A binder for this site on Oenococcus dihydrofolate reductase faces a mixed chemical problem. Leucine, phenylalanine and proline side chains offer nonpolar surface, but they lie among lysines and arginines, whose charges are costly to take out of water without a partner. The candidate is a helical minibinder of 84 residues. All structures and binding effects described here come from prediction rather than measurement.

Target sequence: MITSIWAQSKNNVIGRNNRLPWSLPDDLKFFRQETKNKAVVMGRKTYESFGSKALPKRLNIILTSNMDFKSNDPEVKIVHSPIEAVNTAKEQHLPLYVIGGASVYESFMNMADRLLITLVDANIKGDTFAPNFSEKSFSLVSQCHHAQDKKHAYSFDFLTYERKNKSDQV

Starting binder: MFYLKDLDLKNITDNELYAVFDGYGLADEFGDYLKEKFGIDVEDIDAIKSLTPEKRKILLKLIKYYIKNNLTAEEAIEKLEKEL

Co-folded model of the target and the binder:
């Protein structure tokens, strides 16, 4: 099971200056709850944005074309292709979550079984954008609204897309 | 995504502290310890916003030791306790 997970604004922004351009505590809690005790795959830049520190309680898989990139962290595995990332997660019997950046979302789009998208009810200035995907390939199967409140400056929806048929991928 | 290595610990906001602990998951390493030893609930943003300066400084030290200095969770706790 391969899931891609991200949060975006209505104008497709996922980041600004290597930061989230919003504060949504319940979305952060959702991300942690969904990925905890799973495998996560990320690009090298995303890993470096975490201070080159593995996300706790998860198998951290770093996808990079740099064959010399290494880590001494036993919770970190270095891979050089999407297939290697999938096999690494399978060897540990873990679901795989694709957590970014943009090029990594694109590399896994044809493999992903599910998209978990948080849609923030705002247009927000940013410099990093969500991947494109085809509604011919994915069906929206759940939409859960989270209202604006004291802790959340924006309302947002948790969207779940499921791949319609993997045999339609080529 | 947060740049944890580039966090300005002198000017870090309560929202950023919450994101580090509950979003990126330092609560999985330190949550029980912080609650039992200091009564700090890092999974509750309102609890973080109401921290005394002393308790807030404990969170900042753990981020420094665990992330910036790349210590293990056990090493970070040991270092913190030597300074209490």

At the outset, the binder's N-terminal loop lies against the target's Asn18, Ser49 and Phe50. Its first helix meets Pro25, Leu28 and Leu55, its acidic residues face Lys29, Arg32, Lys36 and Lys151, and its fourth helix reaches Lys53. Each step makes substitutions in the reference, meaning the best binder so far.

With Asp6Asn applied, binding to the target is predicted to be enhanced. Neither side chain at this loop position makes a lasting target contact, so the effect is presumably indirect. The binder's Leu4 leaves the target's Ser49 and Phe50, while its Phe2 gains packing on Leu20, its Asp44 a salt bridge to Lys151 and its Ile67 contact with Gly51. This variant becomes the reference.

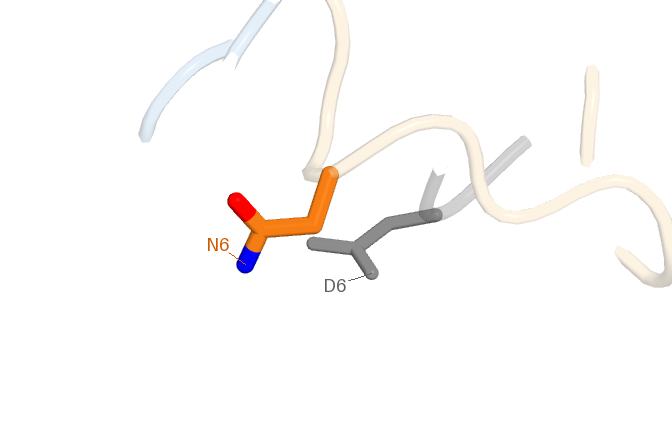
Asp6Asn, with no target residue near enough to draw; close-ups show the old side chain in gray, the new in orange and target residues in blue. The close-ups each come from a single predicted structure, whose polar contacts are dashed; some don't hold up in repeat predictions, and the text doesn't count them.

With Tyr18Phe/Tyr24Leu, the modelled association seems to deteriorate sharply, and no reliable pose emerges. Both tyrosines belong to the first helix. Tyr18 packs on the target's Pro25 and Leu28 and hydrogen-bonds to Lys29. Tyr24 lies against Phe50, Lys53, Leu55 and Pro56 and hydrogen-bonds to the backbone of Phe50 and Lys53. Both hydroxyls disappear together, so this step cannot apportion the loss.

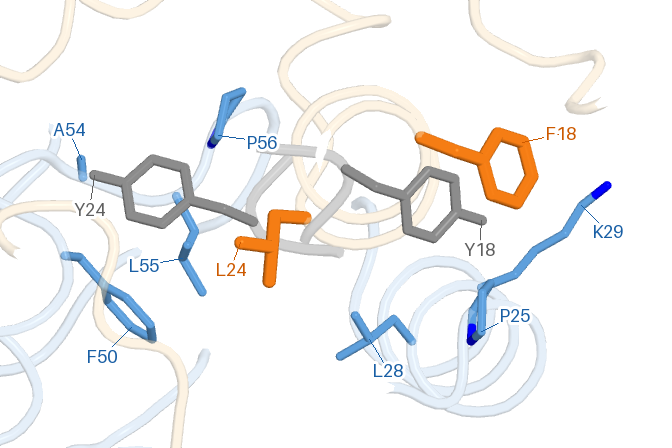
Tyr18Phe/Tyr24Leu beside the target's Pro25, Leu28, Lys29, Phe50 and Leu55.

Versus the reference, Asp28Gly is expected to bind far worse, and its placement is uncertain. Asp28, in the second helix, forms salt bridges with the target's Arg32 and Lys36 and rests against Lys57. Glycine removes the carboxylate from this basic patch and may also loosen the helix.

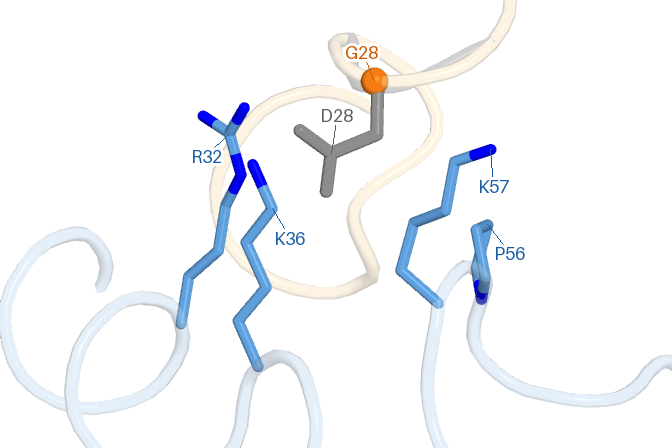
Asp28Gly laid onto the earlier design's pose, near the target's Arg32, Lys36 and Lys57.

The Asp22Asn/Gly23Gln change is roughly neutral for predicted binding. In the first helix, Asn22 replaces salt bridges to the target's Lys29 and Arg32 with a hydrogen bond to Arg32. Gln23 packs on Leu28 and Phe31, which glycine only grazes. Elsewhere, the binder's Tyr3 leaves Arg19, and its Tyr18 and Tyr24 lose hydrogen bonds to Lys29 and Arg58. Gains and losses may cancel, and the reference stands.

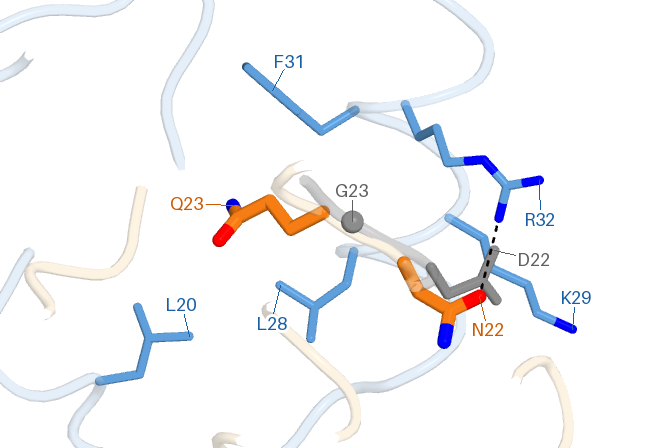
Asp22Asn/Gly23Gln among the target's Leu28, Lys29, Phe31 and Arg32.

Predicted affinity for the Gly23Gln variant goes down steeply, with no dependable pose. A polar amide may fit poorly in the largely nonpolar space by the target's Leu28 and Phe31. Yet the same glutamine is tolerated beside Asn22, which suggests that its fit depends on its neighbor.

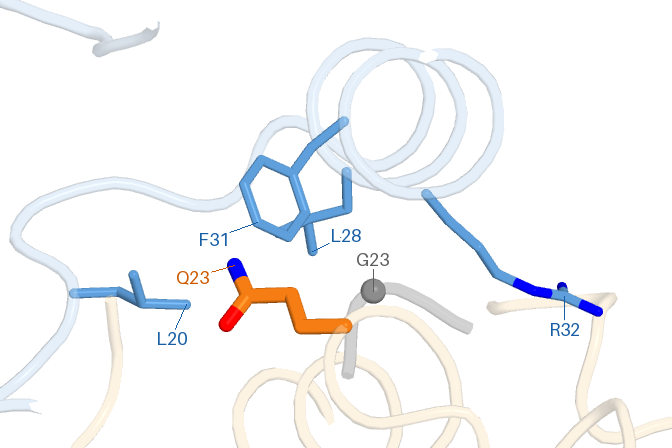
Gly23Gln laid onto the earlier design's pose, by the target's Leu20, Leu28, Phe31 and Arg32.

Of the reference and the Glu16Ser/Tyr66Phe variant, the better predicted binder is the reference, by a wide margin. Serine gives up the salt bridge from the first helix to the target's Arg19, whereas Phe66, in the fourth helix, keeps the tyrosine's contacts with Lys53. The binder's Leu4 returns to Ser49 and Phe50, and the Asp44 and Ile67 contacts gained with Asn6 vanish. Position 16 is the likelier cause, though it is not isolated here.

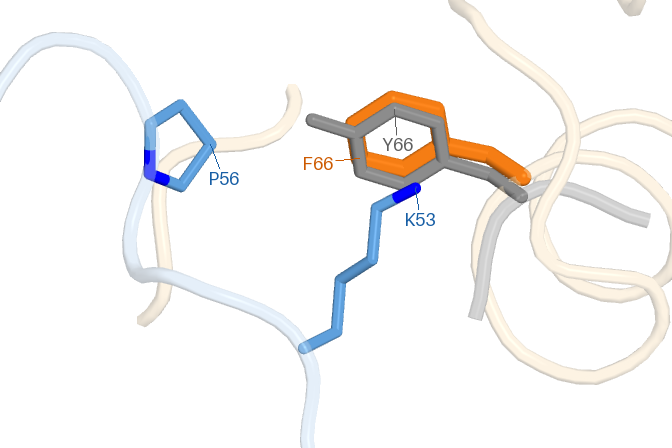
Tyr66Phe next to the target's Lys53 and Pro56.

With Tyr18Phe/Asp28Gln applied, predicted binding is greatly reduced and the pose becomes unreliable. Phenylalanine lacks the hydroxyl that reaches the target's Lys29, and glutamine, though polar, cannot form salt bridges with Arg32 and Lys36. Either loss could be responsible.

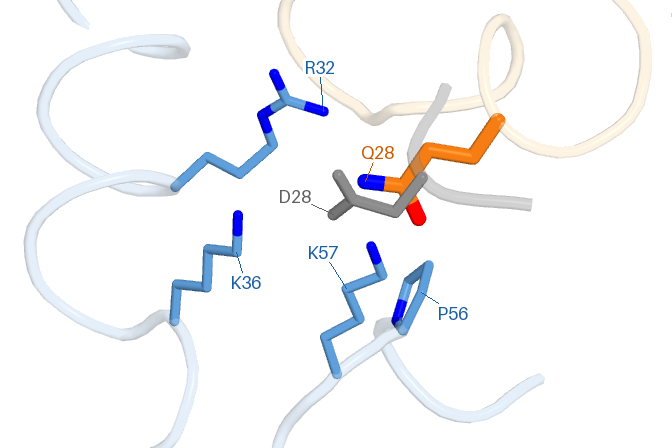
Asp28Gln facing the target's Arg32, Lys36 and Lys57.

With Ala19Leu/Glu29Arg, the computed association seems to deteriorate severely, leaving no trustworthy placement. The binder's Ala19, in the first helix, touches the target's Leu28, and its Glu29, in the second, touches Pro56. Leucine might crowd the former contact, while arginine brings positive charge toward an already basic loop.

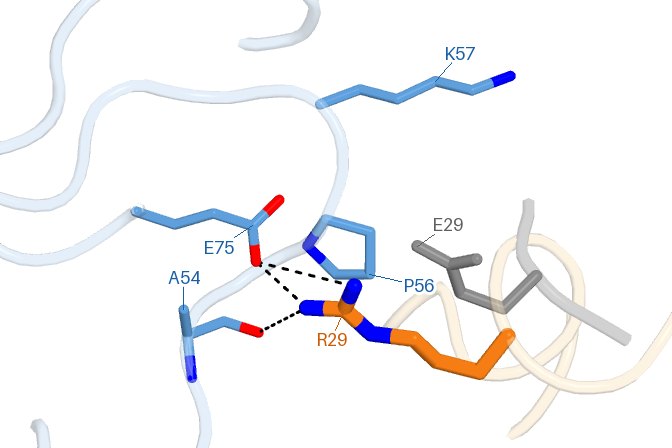
Glu29Arg near the target's Ala54, Pro56, Lys57 and Glu75.

Versus the reference, Glu16Met is predicted to bind much worse. Methionine finds no stable contact to replace the salt bridge with the target's Arg19. The binder's Phe2 also leaves Leu20, its Tyr18 loses the bond to Lys29 and its Asp44 parts from Lys151, while Leu4 regains its backbone bond to Ser49. The ion pair may help position the wider interface.

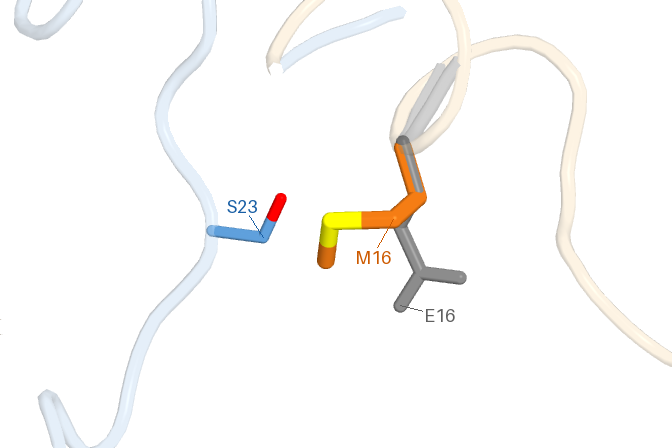
Glu16Met, with the old binder laid onto the new pose, near the target's Ser23.

The Tyr3Val/Ala27Lys change hurts modelled binding badly. In the N-terminal loop, Tyr3 spans the target's Gly15, Asn18 and Arg19, but valine reaches only Asn18. Lys27, in the second helix, presses a like charge against Arg32, which alanine scarcely meets, and Arg32 loses its salt bridge to the binder's Glu43. New contacts from the binder's Lys5 to Asn18 and Asp22 to Arg32 apparently cannot offset the lost packing, the repulsion or both.

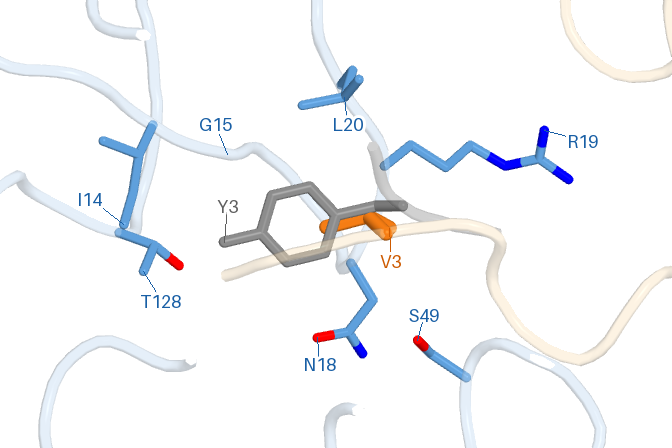
Tyr3Val beside the target's Gly15, Asn18, Arg19 and Leu20.

Predicted affinity for the Glu16Asn variant falls a long way. The pairing with the target's Arg19 disappears, and the contacts of the binder's Leu4, Asp44 and Ile67 shift as they do with Ser16. A neutral amide fails as methionine does, which points to a need for the glutamate's charge, perhaps together with its reach.

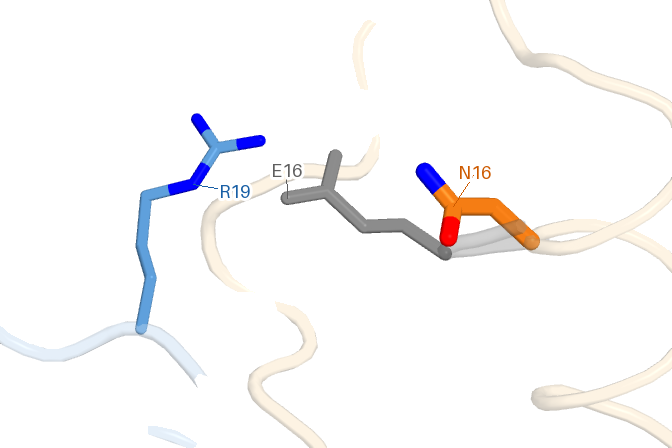
Glu16Asn and the target's Arg19.

Between the Tyr18Phe variant and the reference, the prediction strongly favors the reference, and the variant has no well-defined pose. The ring that packs on the target's Pro25 and Leu28 remains, so the hydroxyl appears important. Its bond to Lys29 may not be the whole reason, since Asp22Asn/Gly23Gln loses that bond at no net cost. Tyr18Phe alone could account for both earlier losses that include it.

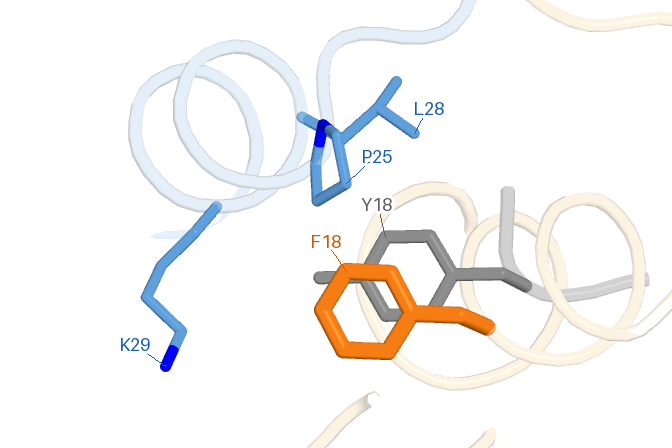
Tyr18Phe against the target's Pro25, Leu28 and Lys29.

With Glu43Arg applied, binding is expected to be sharply reduced, and the model cannot place the binder with confidence. Glu43, in a loop, forms a salt bridge with the target's Arg32 and hydrogen-bonds through its backbone to Lys29. Reversing its charge probably turns attraction into repulsion.

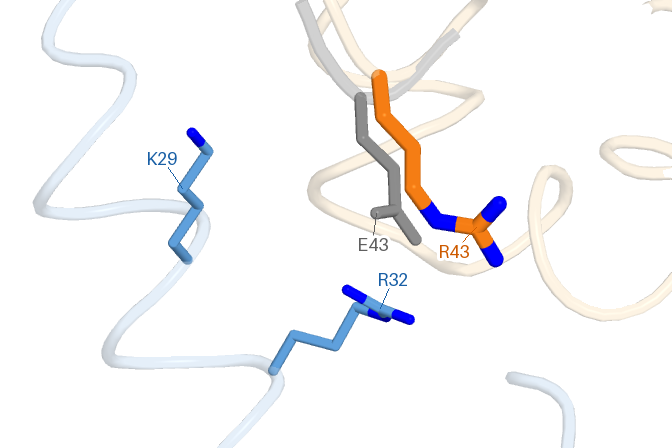
Glu43Arg opposite the target's Lys29 and Arg32.

With Phe2Arg, the predicted association seems to weaken greatly. Phe2, in the N-terminal loop, sits among the target's Leu20, Leu28, Phe31 and Phe50. Arginine instead packs on Trp6 and forms a salt bridge with Asp27, while the binder's Tyr3 leaves Asn18. The new ion pair presumably cannot repay the cost of burying a charge and abandoning the hydrophobic cluster.

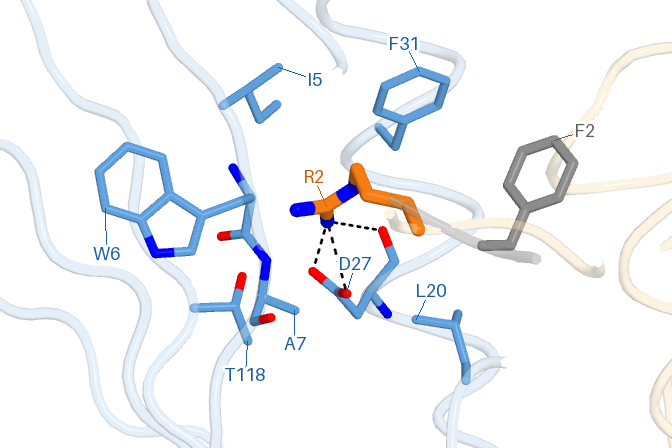
Phe2Arg among the target's Trp6, Leu20, Asp27 and Phe31.

Versus the reference, Ile67Lys/Asn70Asp is computed to bind far worse, without a credible pose. Ile67, in the fourth helix, packs on the target's Gly51 and Lys53, and Asn70, in the following loop, hydrogen-bonds to Lys53. Aspartate could in principle suit that lysine, whereas Lys67 would set a like charge beside it, but their effects are not separated.

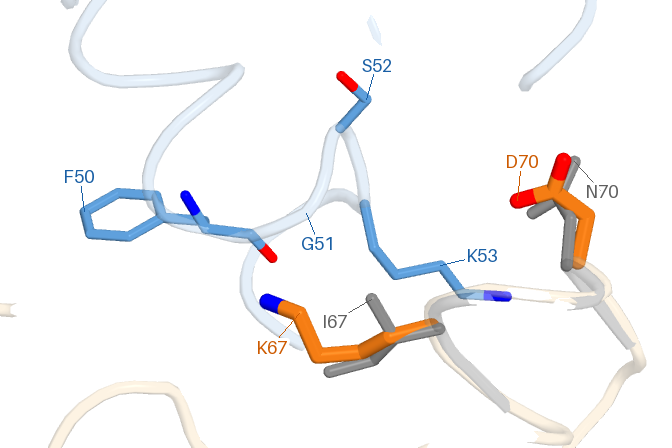
Ile67Lys/Asn70Asp laid onto the earlier design's pose, by the target's Gly51, Ser52 and Lys53.

The Tyr3Phe/Asp22Leu change is very damaging to predicted binding. Phe3 keeps contact with the target's Arg19 but not with Gly15 or Asn18. Leu22 packs against Lys29 and Arg32 without pairing with their charges, and Lys29 also loses its hydrogen bonds to the binder's Tyr18 and Glu43. Either substitution may remove polar character that the surface needs.

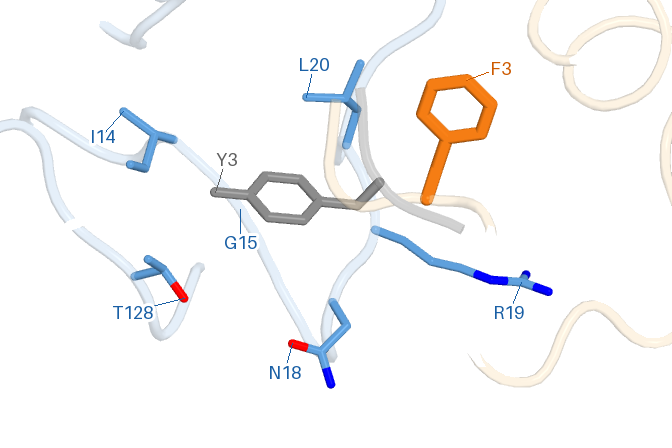
Tyr3Phe near the target's Gly15, Asn18 and Arg19.

Predicted affinity for the Asp22Asn/Tyr24Ile variant goes up. Asn22 again trades the salt bridges for a hydrogen bond to the target's Arg32. Ile24 drops the tyrosine's side-chain hydrogen bonds but still packs on Phe50 and Leu55 and keeps the backbone bond to Arg58. The binder's Leu7 now reaches Phe50 and its Tyr66 reaches Pro56, although Tyr18 loses its bond to Lys29. A smaller side chain may let neighboring groups close in, but the gain belongs to the pair. This variant becomes the reference.

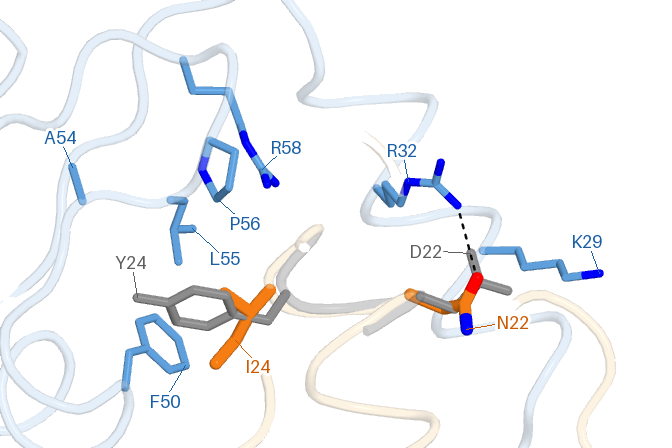
Asp22Asn/Tyr24Ile with the target's Lys29, Arg32, Phe50, Leu55 and Arg58.

Of the new reference and the Leu7Ile/Gly23Phe variant, neither is predicted to bind appreciably better. Ile7, in the N-terminal loop, loses leucine's contact with the target's Phe50, while Phe23 packs on Leu28, Phe31 and Phe50. The binder's Phe2 leaves Leu28 and Phe31 and its Met1 leaves Ile99, although its Leu4 gains contacts with Ser49 and Phe50, and its Lys5 with Glu48. The new ring seems to take over surface already covered, and the reference is retained.

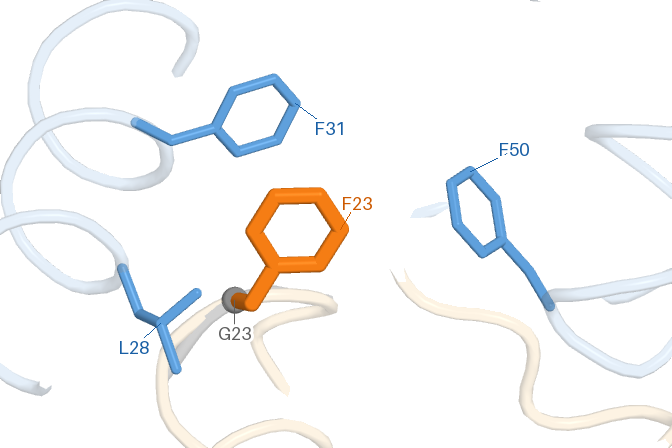
Leu7Ile/Gly23Phe at position 23, against the target's Leu28, Phe31 and Phe50.

The best design overall carries Asp6Asn/Asp22Asn/Tyr24Ile. It is predicted to bind far better than the starting binder, with a confidently modelled interface.

Final binder: MFYLKNLDLKNITDNELYAVFNGIGLADEFGDYLKEKFGIDVEDIDAIKSLTPEKRKILLKLIKYYIKNNLTAEEAIEKLEKEL

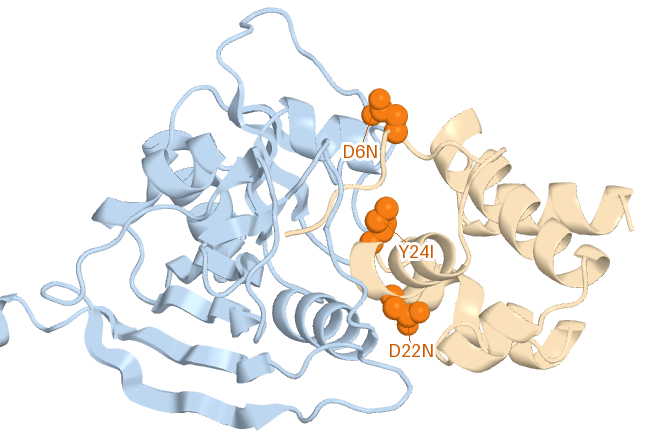
The final complex, with the target in pale blue, the binder in pale orange and the side chains that differ from the start as orange spheres.

For this target, the predictions favor a hydrophobic center edged with specific polar partners. The binder's Phe2 fills the cluster of Leu20, Leu28, Phe31 and Phe50, and its Ile24, introduced together with Asn22, covers Phe50 and Leu55. Position 18 prefers tyrosine to phenylalanine over Pro25 and Leu28. Around this center, the binder is best served by carboxylates at position 16 for Arg19, at 28 for Arg32 and Lys36, and at 43 for Arg32. Position 22 can meet Arg32 with a neutral amide, and position 6 favors asparagine over aspartate without contacting the target. The binder's Tyr3 by Asn18, its Asp44 and Asp46 by Lys151, and its Tyr66, Ile67 and Asn70 by Lys53 complete the interface, though none is tested alone.

The predictions disfavor removing the carboxylates at 16, 28 or 43, placing positive charge opposite the target's basic residues, and exchanging the ring at position 2 for arginine. Added bulk at position 23 brings no net gain in any variant tried, even where it makes new contacts.